# Mutations in a nanobody directed at a Streptomyces methyltransferase

The target was a methyltransferase from Streptomyces, possibly a single domain of it.

Target sequence: MTPSSGGTAPPPDGRFDAAVRRYLRDRPLATVVALGEGLDTGFWRVDNGQLRWLTVEEPATAALRRMLLPDGPRWRTLTGRPAGPHWPAAVTRPALGVLVLAFGPPPASDALHDLCALCARRLPGATLLLDAPLRRRGVAGGRSRRASLFPPATAPALTEFRF

Starting nanobody, numbered sequentially like the target: DVQLVESGGGLVQPGGSLRLSCAASGDTYDIETMGWYRQAPGKQRELVATINVLGITKYADSVKGRFTISRDNAKNTVYLQMNSLRPEDTAVYYCNARAVYTVDRQIDYWGQGTLVTVSS

All structures and outcomes below were computed, and none was confirmed by experiment.

Step 1. The mutation I31V, in CDR1 of the nanobody, was disfavored by the calculation. I31 had only grazed the target's P59, yet with valine the model found no reliable binding mode. So marginal a contact did not explain the result, and the starting design remained the template for further mutations.

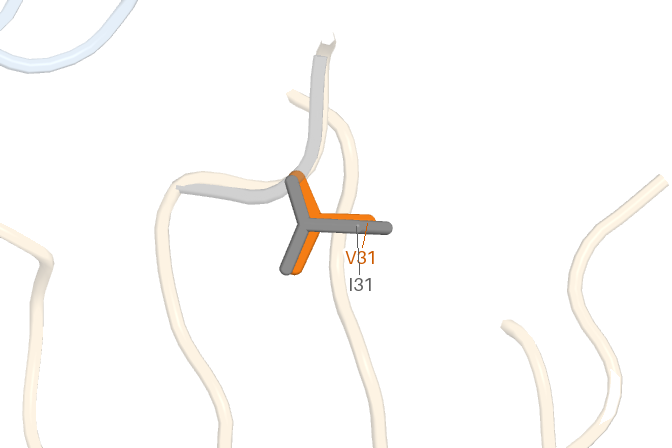
Close-up of I31V, with the old side chain gray and the new one orange; target residues, blue in these views, are too distant to appear here. Here and below, any dashes link polar atoms that lie close in one sampled model; the text counts only contacts that most of the models share.

Step 2. T102S, in CDR3, made the nanobody more likely to bind, by the model. Threonine had rested against L78 on a target strand, whereas serine hydrogen-bonded to R76 on the same strand, and the binder's V103 gained packing against the target's D71. Removing the methyl group may have let the loop settle with the hydroxyl facing the arginine. This variant became the template.

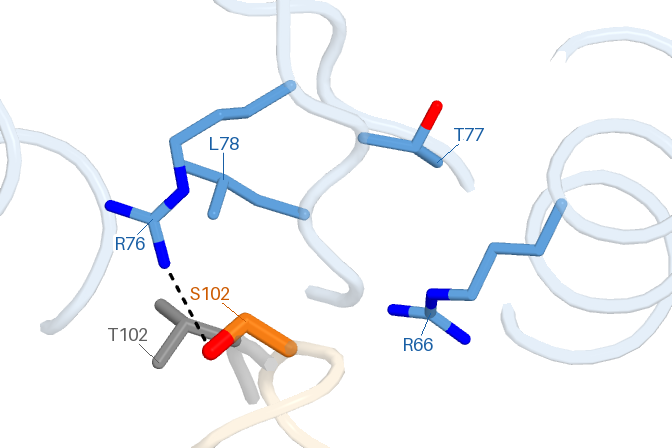
T102S with target residues R66, R76, T77 and L78.

Step 3. S102D left the prediction essentially unchanged. Aspartate formed a salt bridge with the target's R76 and packed against L78, but lay near the like charge of D71. The binder also lost the D104 salt bridge to R76, the V103 packing and a backbone hydrogen bond from Y101 to the target's R66. Gains and losses apparently canceled, and serine was kept.

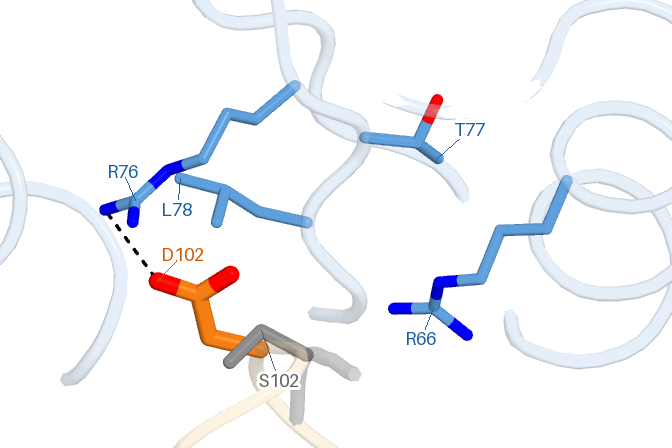
S102D with target residues R66, R76, T77 and L78.

Step 4. The calculation disfavored the CDR3 pair D104N and R105T. In the template, D104 was salt-bridged to the target's R76, while R105 merely brushed H86. The variant, which lacked both charges, could not be placed with confidence and was dropped. Neither mutation could be blamed individually.

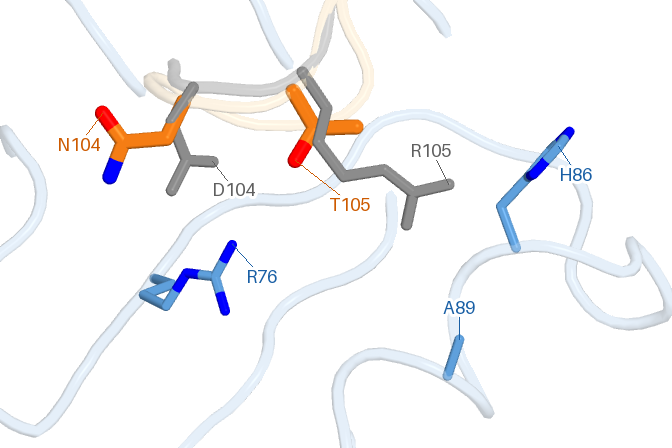
D104N and R105T with target residues R76, H86 and A89.

Step 5. With L54F, in CDR2, binding became far less likely, by the model. Leucine had fitted against A60, A63 and L64 on one face of a target helix, and phenylalanine gave no dependable complex. A broad, rigid ring probably suited this surface poorly despite being hydrophobic, and leucine stayed.

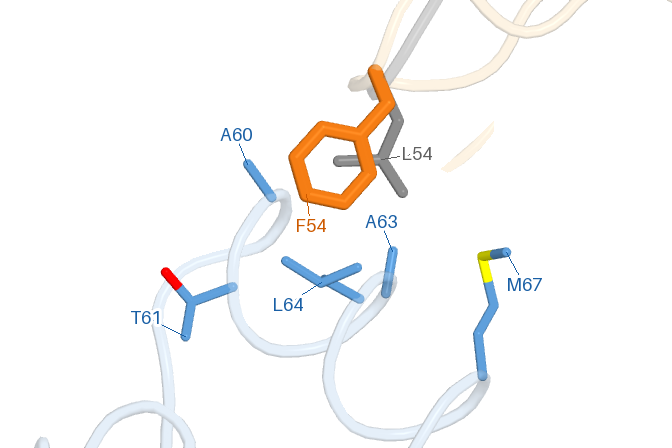
L54F, laid onto the template's pose, with target residues A60, A63, L64 and M67.

Step 6. R105N was neither favored nor disfavored. Arginine had made only glancing contact with the target's H86, and asparagine made no lasting contact at all. The position seemed to contribute little, and the template was unchanged.

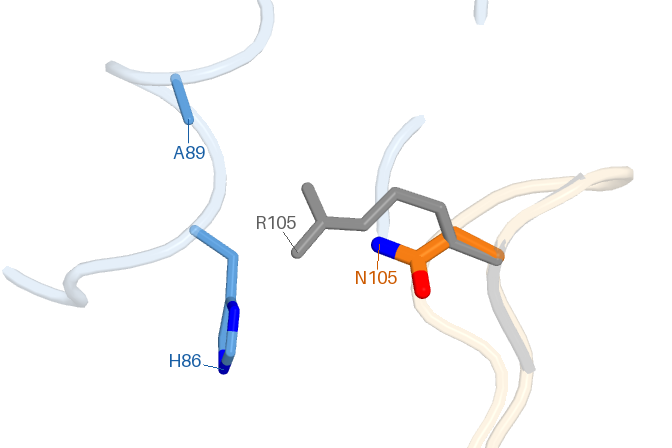
R105N with target residues H86 and A89.

Step 7. E32D in CDR1, together with Y101I in CDR3, was strongly disfavored. E32 had packed against the target's A63 and formed a salt bridge with R66. Y101 had lain against H86, with its backbone hydrogen-bonded to R66 and to the backbone of T79. No credible pose remained, and the pair was discarded. The shorter acid, the loss of the ring or both could have been responsible.

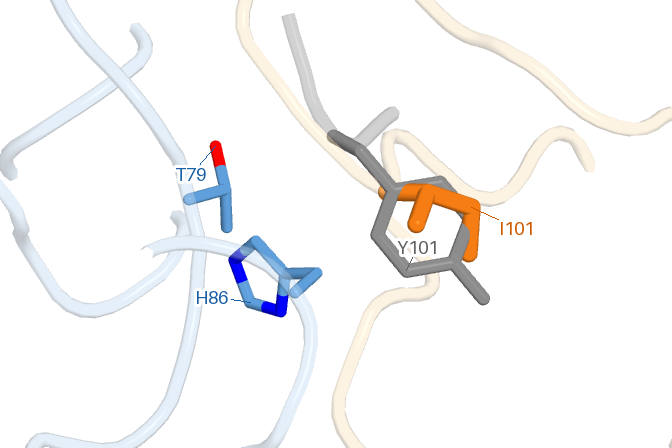
Y101I, laid onto the template's pose, with target residues T79 and H86.

Step 8. By the model, L54I was less likely to bind. Of leucine's partners on the target helix, A60, A63 and L64, isoleucine kept only A60, so leucine was retained. Because the two side chains are isomers, the result pointed to shape: branching next to the backbone apparently covered the helix less well.

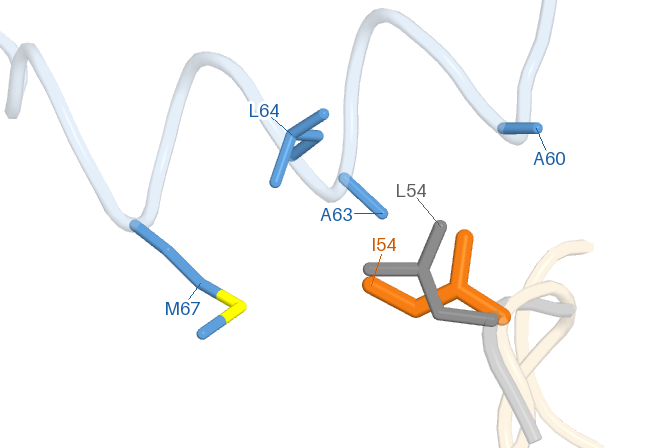
L54I with target residues A60, A63, L64 and M67.

Step 9. The calculation favored V53I in CDR2 combined with Y101F in CDR3, and the pair entered the template. Isoleucine packed against the target's P59 and A60, as valine had. Phenylalanine preserved the backbone bonds to R66 and T79 and the packing on H86, so the tyrosine hydroxyl appeared dispensable. A snugger nonpolar fit was plausible, but the unchanged contacts neither explained the gain nor assigned it to one mutation.

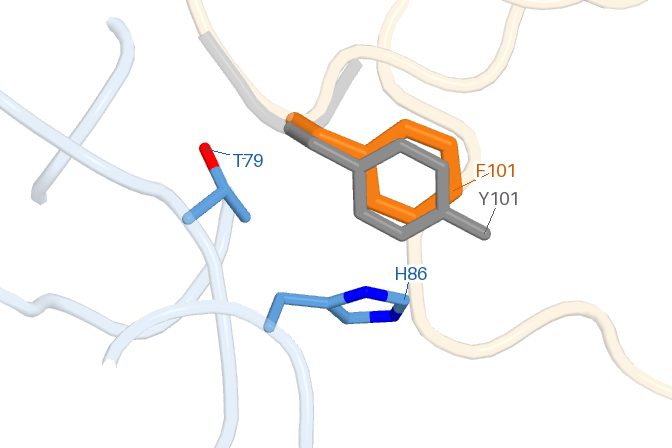
Y101F with target residues T79 and H86.

Step 10. Y29E, in CDR1, was far less likely to bind, by the model, and was rejected. Tyrosine had covered the target's P59 and the loop residues G80 and R81, whereas the glutamate variant had no well-defined position. Aromatic rings pack well against proline and glycine, and an acid evidently could not replace that fit, even with an arginine nearby.

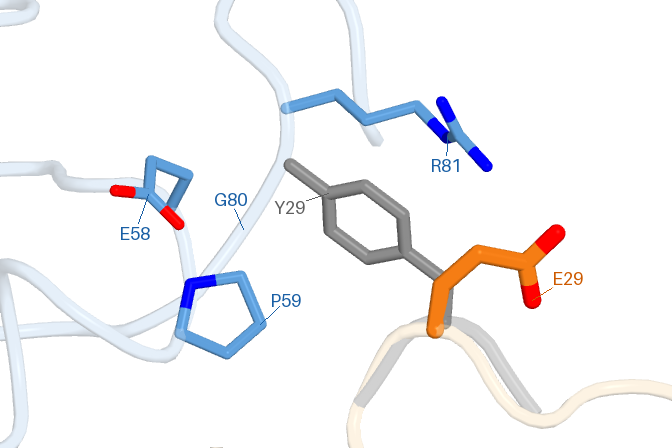
Y29E, laid onto the template's pose, with target residues E58, P59, G80 and R81.

Step 11. F101S was heavily disfavored by the calculation, and phenylalanine stayed. Serine could in principle have made the same backbone bonds to the target's R66 and T79, but no trustworthy complex emerged. The ring, which had packed against H86, may also have helped hold the backbone in position for those bonds.

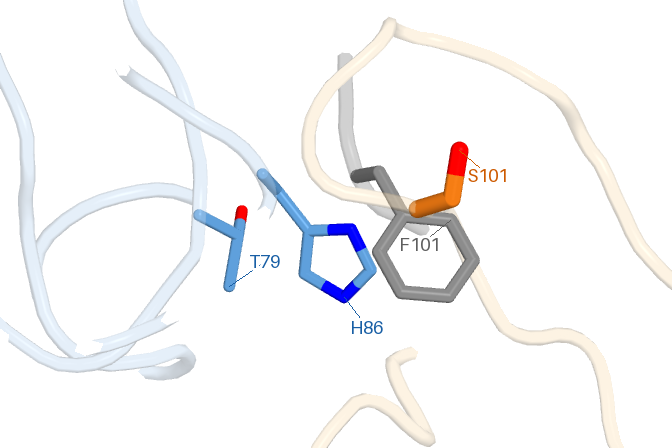
F101S, laid onto the template's pose, with target residues T79 and H86.

Step 12. D104Q with R105S made no appreciable difference to the prediction and was not adopted. The salt bridge from position 104 to the target's R76 dwindled to a faint contact, and serine lost the hydrogen bond that R105 made to H86 in this template. Neither charge therefore seemed essential, which suggested that charge loss alone did not account for step 4.

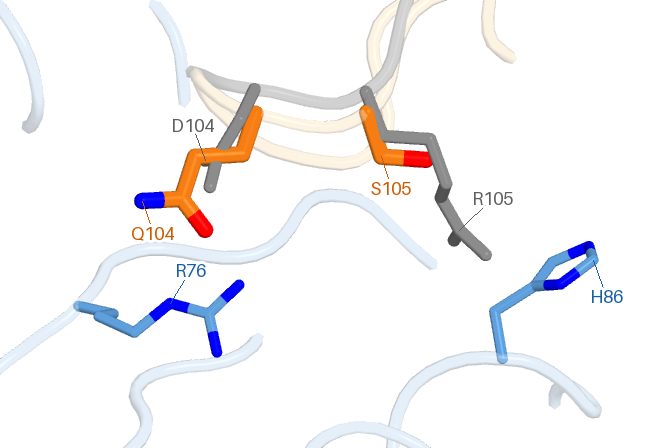
D104Q and R105S with target residues R76 and H86.

Step 13. The model rated I56W, in CDR2, much less likely to bind. Isoleucine had packed against M67 on the target helix, and with tryptophan the nanobody could not be positioned reliably. The indole was probably too bulky for this contact, so isoleucine was kept.

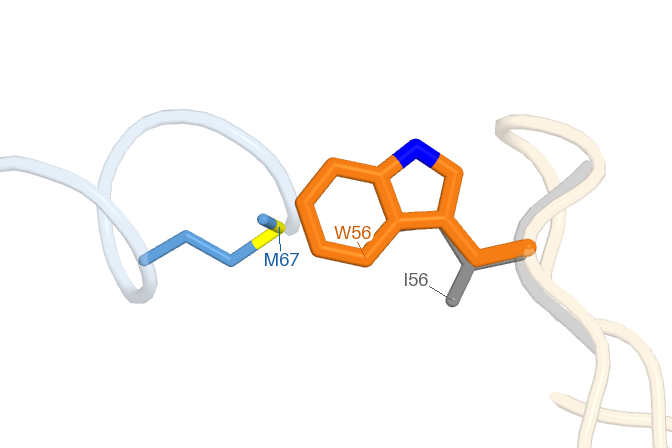
I56W, laid onto the template's pose, with target residue M67.

Step 14. L54K and F101Q together were strongly disfavored and were set aside. One put a charge where leucine had met the target's A60, A63 and L64; the other replaced the ring beside H86 with an amide. No convincing pose resulted. Both positions had already proved sensitive, and either loss of nonpolar packing might have sufficed.

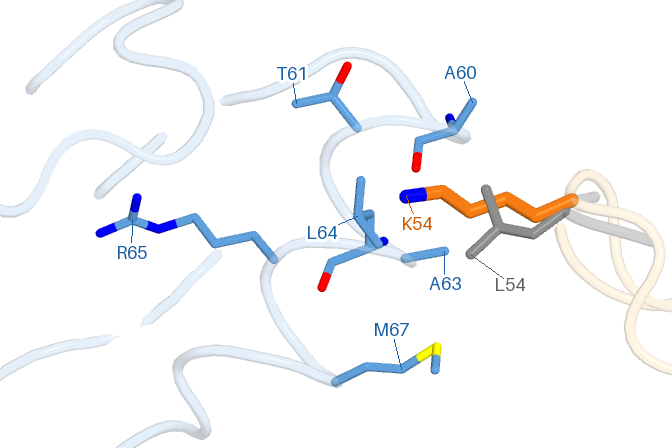
L54K, laid onto the template's pose, with target residues A60, A63, L64 and M67.

Step 15. D30G in CDR1 with V103T in CDR3 made binding far more likely, by the model, and gave a new template. Threonine kept valine's packing against the target's D71 and added a hydrogen bond to it, as a similarly shaped side chain with a hydroxyl can. D30 had skimmed the target's P59, T79, G80 and H86, while glycine skimmed only P59; the binder's L54 also lost contact with A60. The new bond, removal of a poorly paired acid or glycine's backbone freedom could each have helped, but the mutations were not tested apart.

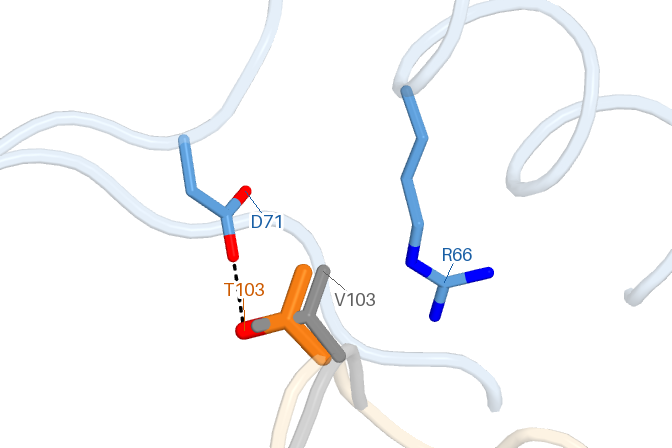
V103T with target residues R66 and D71.

Step 16. I53V with F101Y, a reversal of step 9, was disfavored and not carried forward. Valine held the target's A60 but lost P59. Tyrosine kept the backbone bonds to R66 and T79 and packed against H86, which F101 no longer did in this template. The binder's Y29 and L54 also gained contacts with E58 and A60, respectively. Added contacts thus did not ensure a better prediction; the loss at P59 may have mattered more, though the paired mutations left this open.

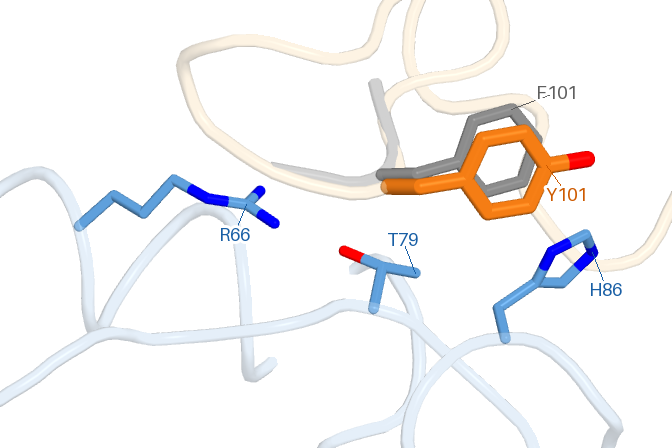
F101Y with target residues R66, T79 and H86.

Step 17. The CDR1 pair Y29D and E32V left the nanobody much less likely to bind, by the model. It removed both the ring over the target's P59, G80 and R81 and the salt bridge to R66. The variant had no reliable pose and was dropped. The result echoed the acid at position 29 in step 10, so the cost of E32V remained unknown.

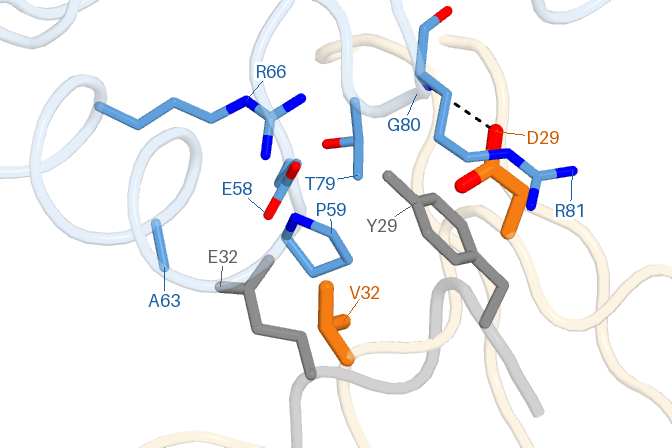
Y29D and E32V with target residues P59, A63, R66, G80 and R81.

Step 18. The calculation strongly disfavored Y29W with F101Y, and the template stood. Neither the packing of Y29 on the target's P59, G80 and R81 nor the backbone bonds from F101 to R66 and T79 could be recovered in a confident model. Tyrosine at 101 had been compatible with the interface before, making the larger tryptophan the likelier cause, although it was not tested alone.

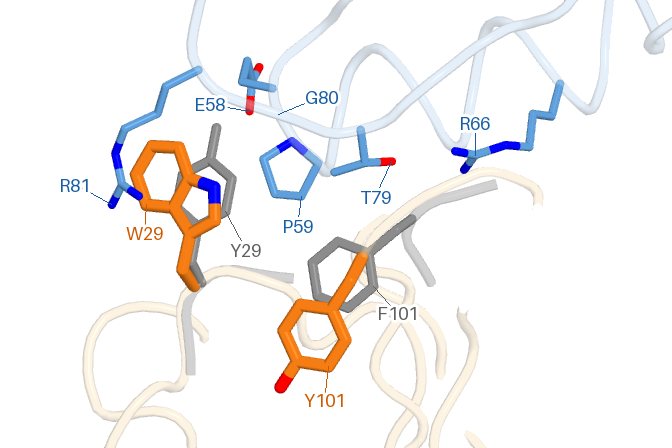
Y29W and F101Y, laid onto the template's pose, with target residues P59, R66, T79, G80 and R81.

The best design was the template from step 15, carrying D30G, V53I, Y101F, T102S and V103T. Its interface was predicted with confidence, and by the model it was far more likely to bind than the starting nanobody.

Final sequence: DVQLVESGGGLVQPGGSLRLSCAASGDTYGIETMGWYRQAPGKQRELVATINILGITKYADSVKGRFTISRDNAKNTVYLQMNSLRPEDTAVYYCNARAVFSTDRQIDYWGQGTLVTVSS

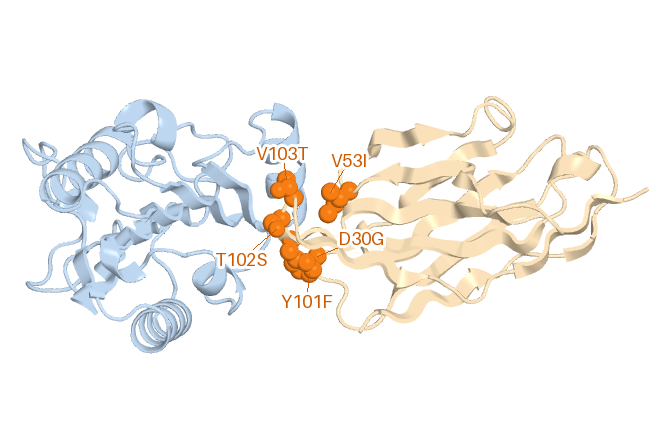
The final complex, with the target pale blue, the binder pale orange and the side chains that differ from the start as orange spheres.

Against the target helix from P59 to M67, the predictions favored aliphatic side chains of particular shapes: the binder's I53 on P59 and A60, L54 on A63 and L64, and I56 on M67. The binder's E32 paired with R66, and Y29 covered P59, G80 and R81. Along the target strand, the favored design bonded to T79 through the backbones of V100 and F101, with an aromatic ring at 101. Small hydroxyl side chains at 102 and 103 met the target's R76 and D71, the latter introduced together with glycine at 30. The salt bridge from D104 to R76 appeared replaceable, and position 105 mattered little.

The predictions argued against aromatic bulk at binder positions 54 and 56, isoleucine at 54, valine at 31, an acid at 29 and a small polar residue at 101. Tryptophan at 29 and replacements of E32 were disfavored only alongside other mutations, so the evidence against them was weaker.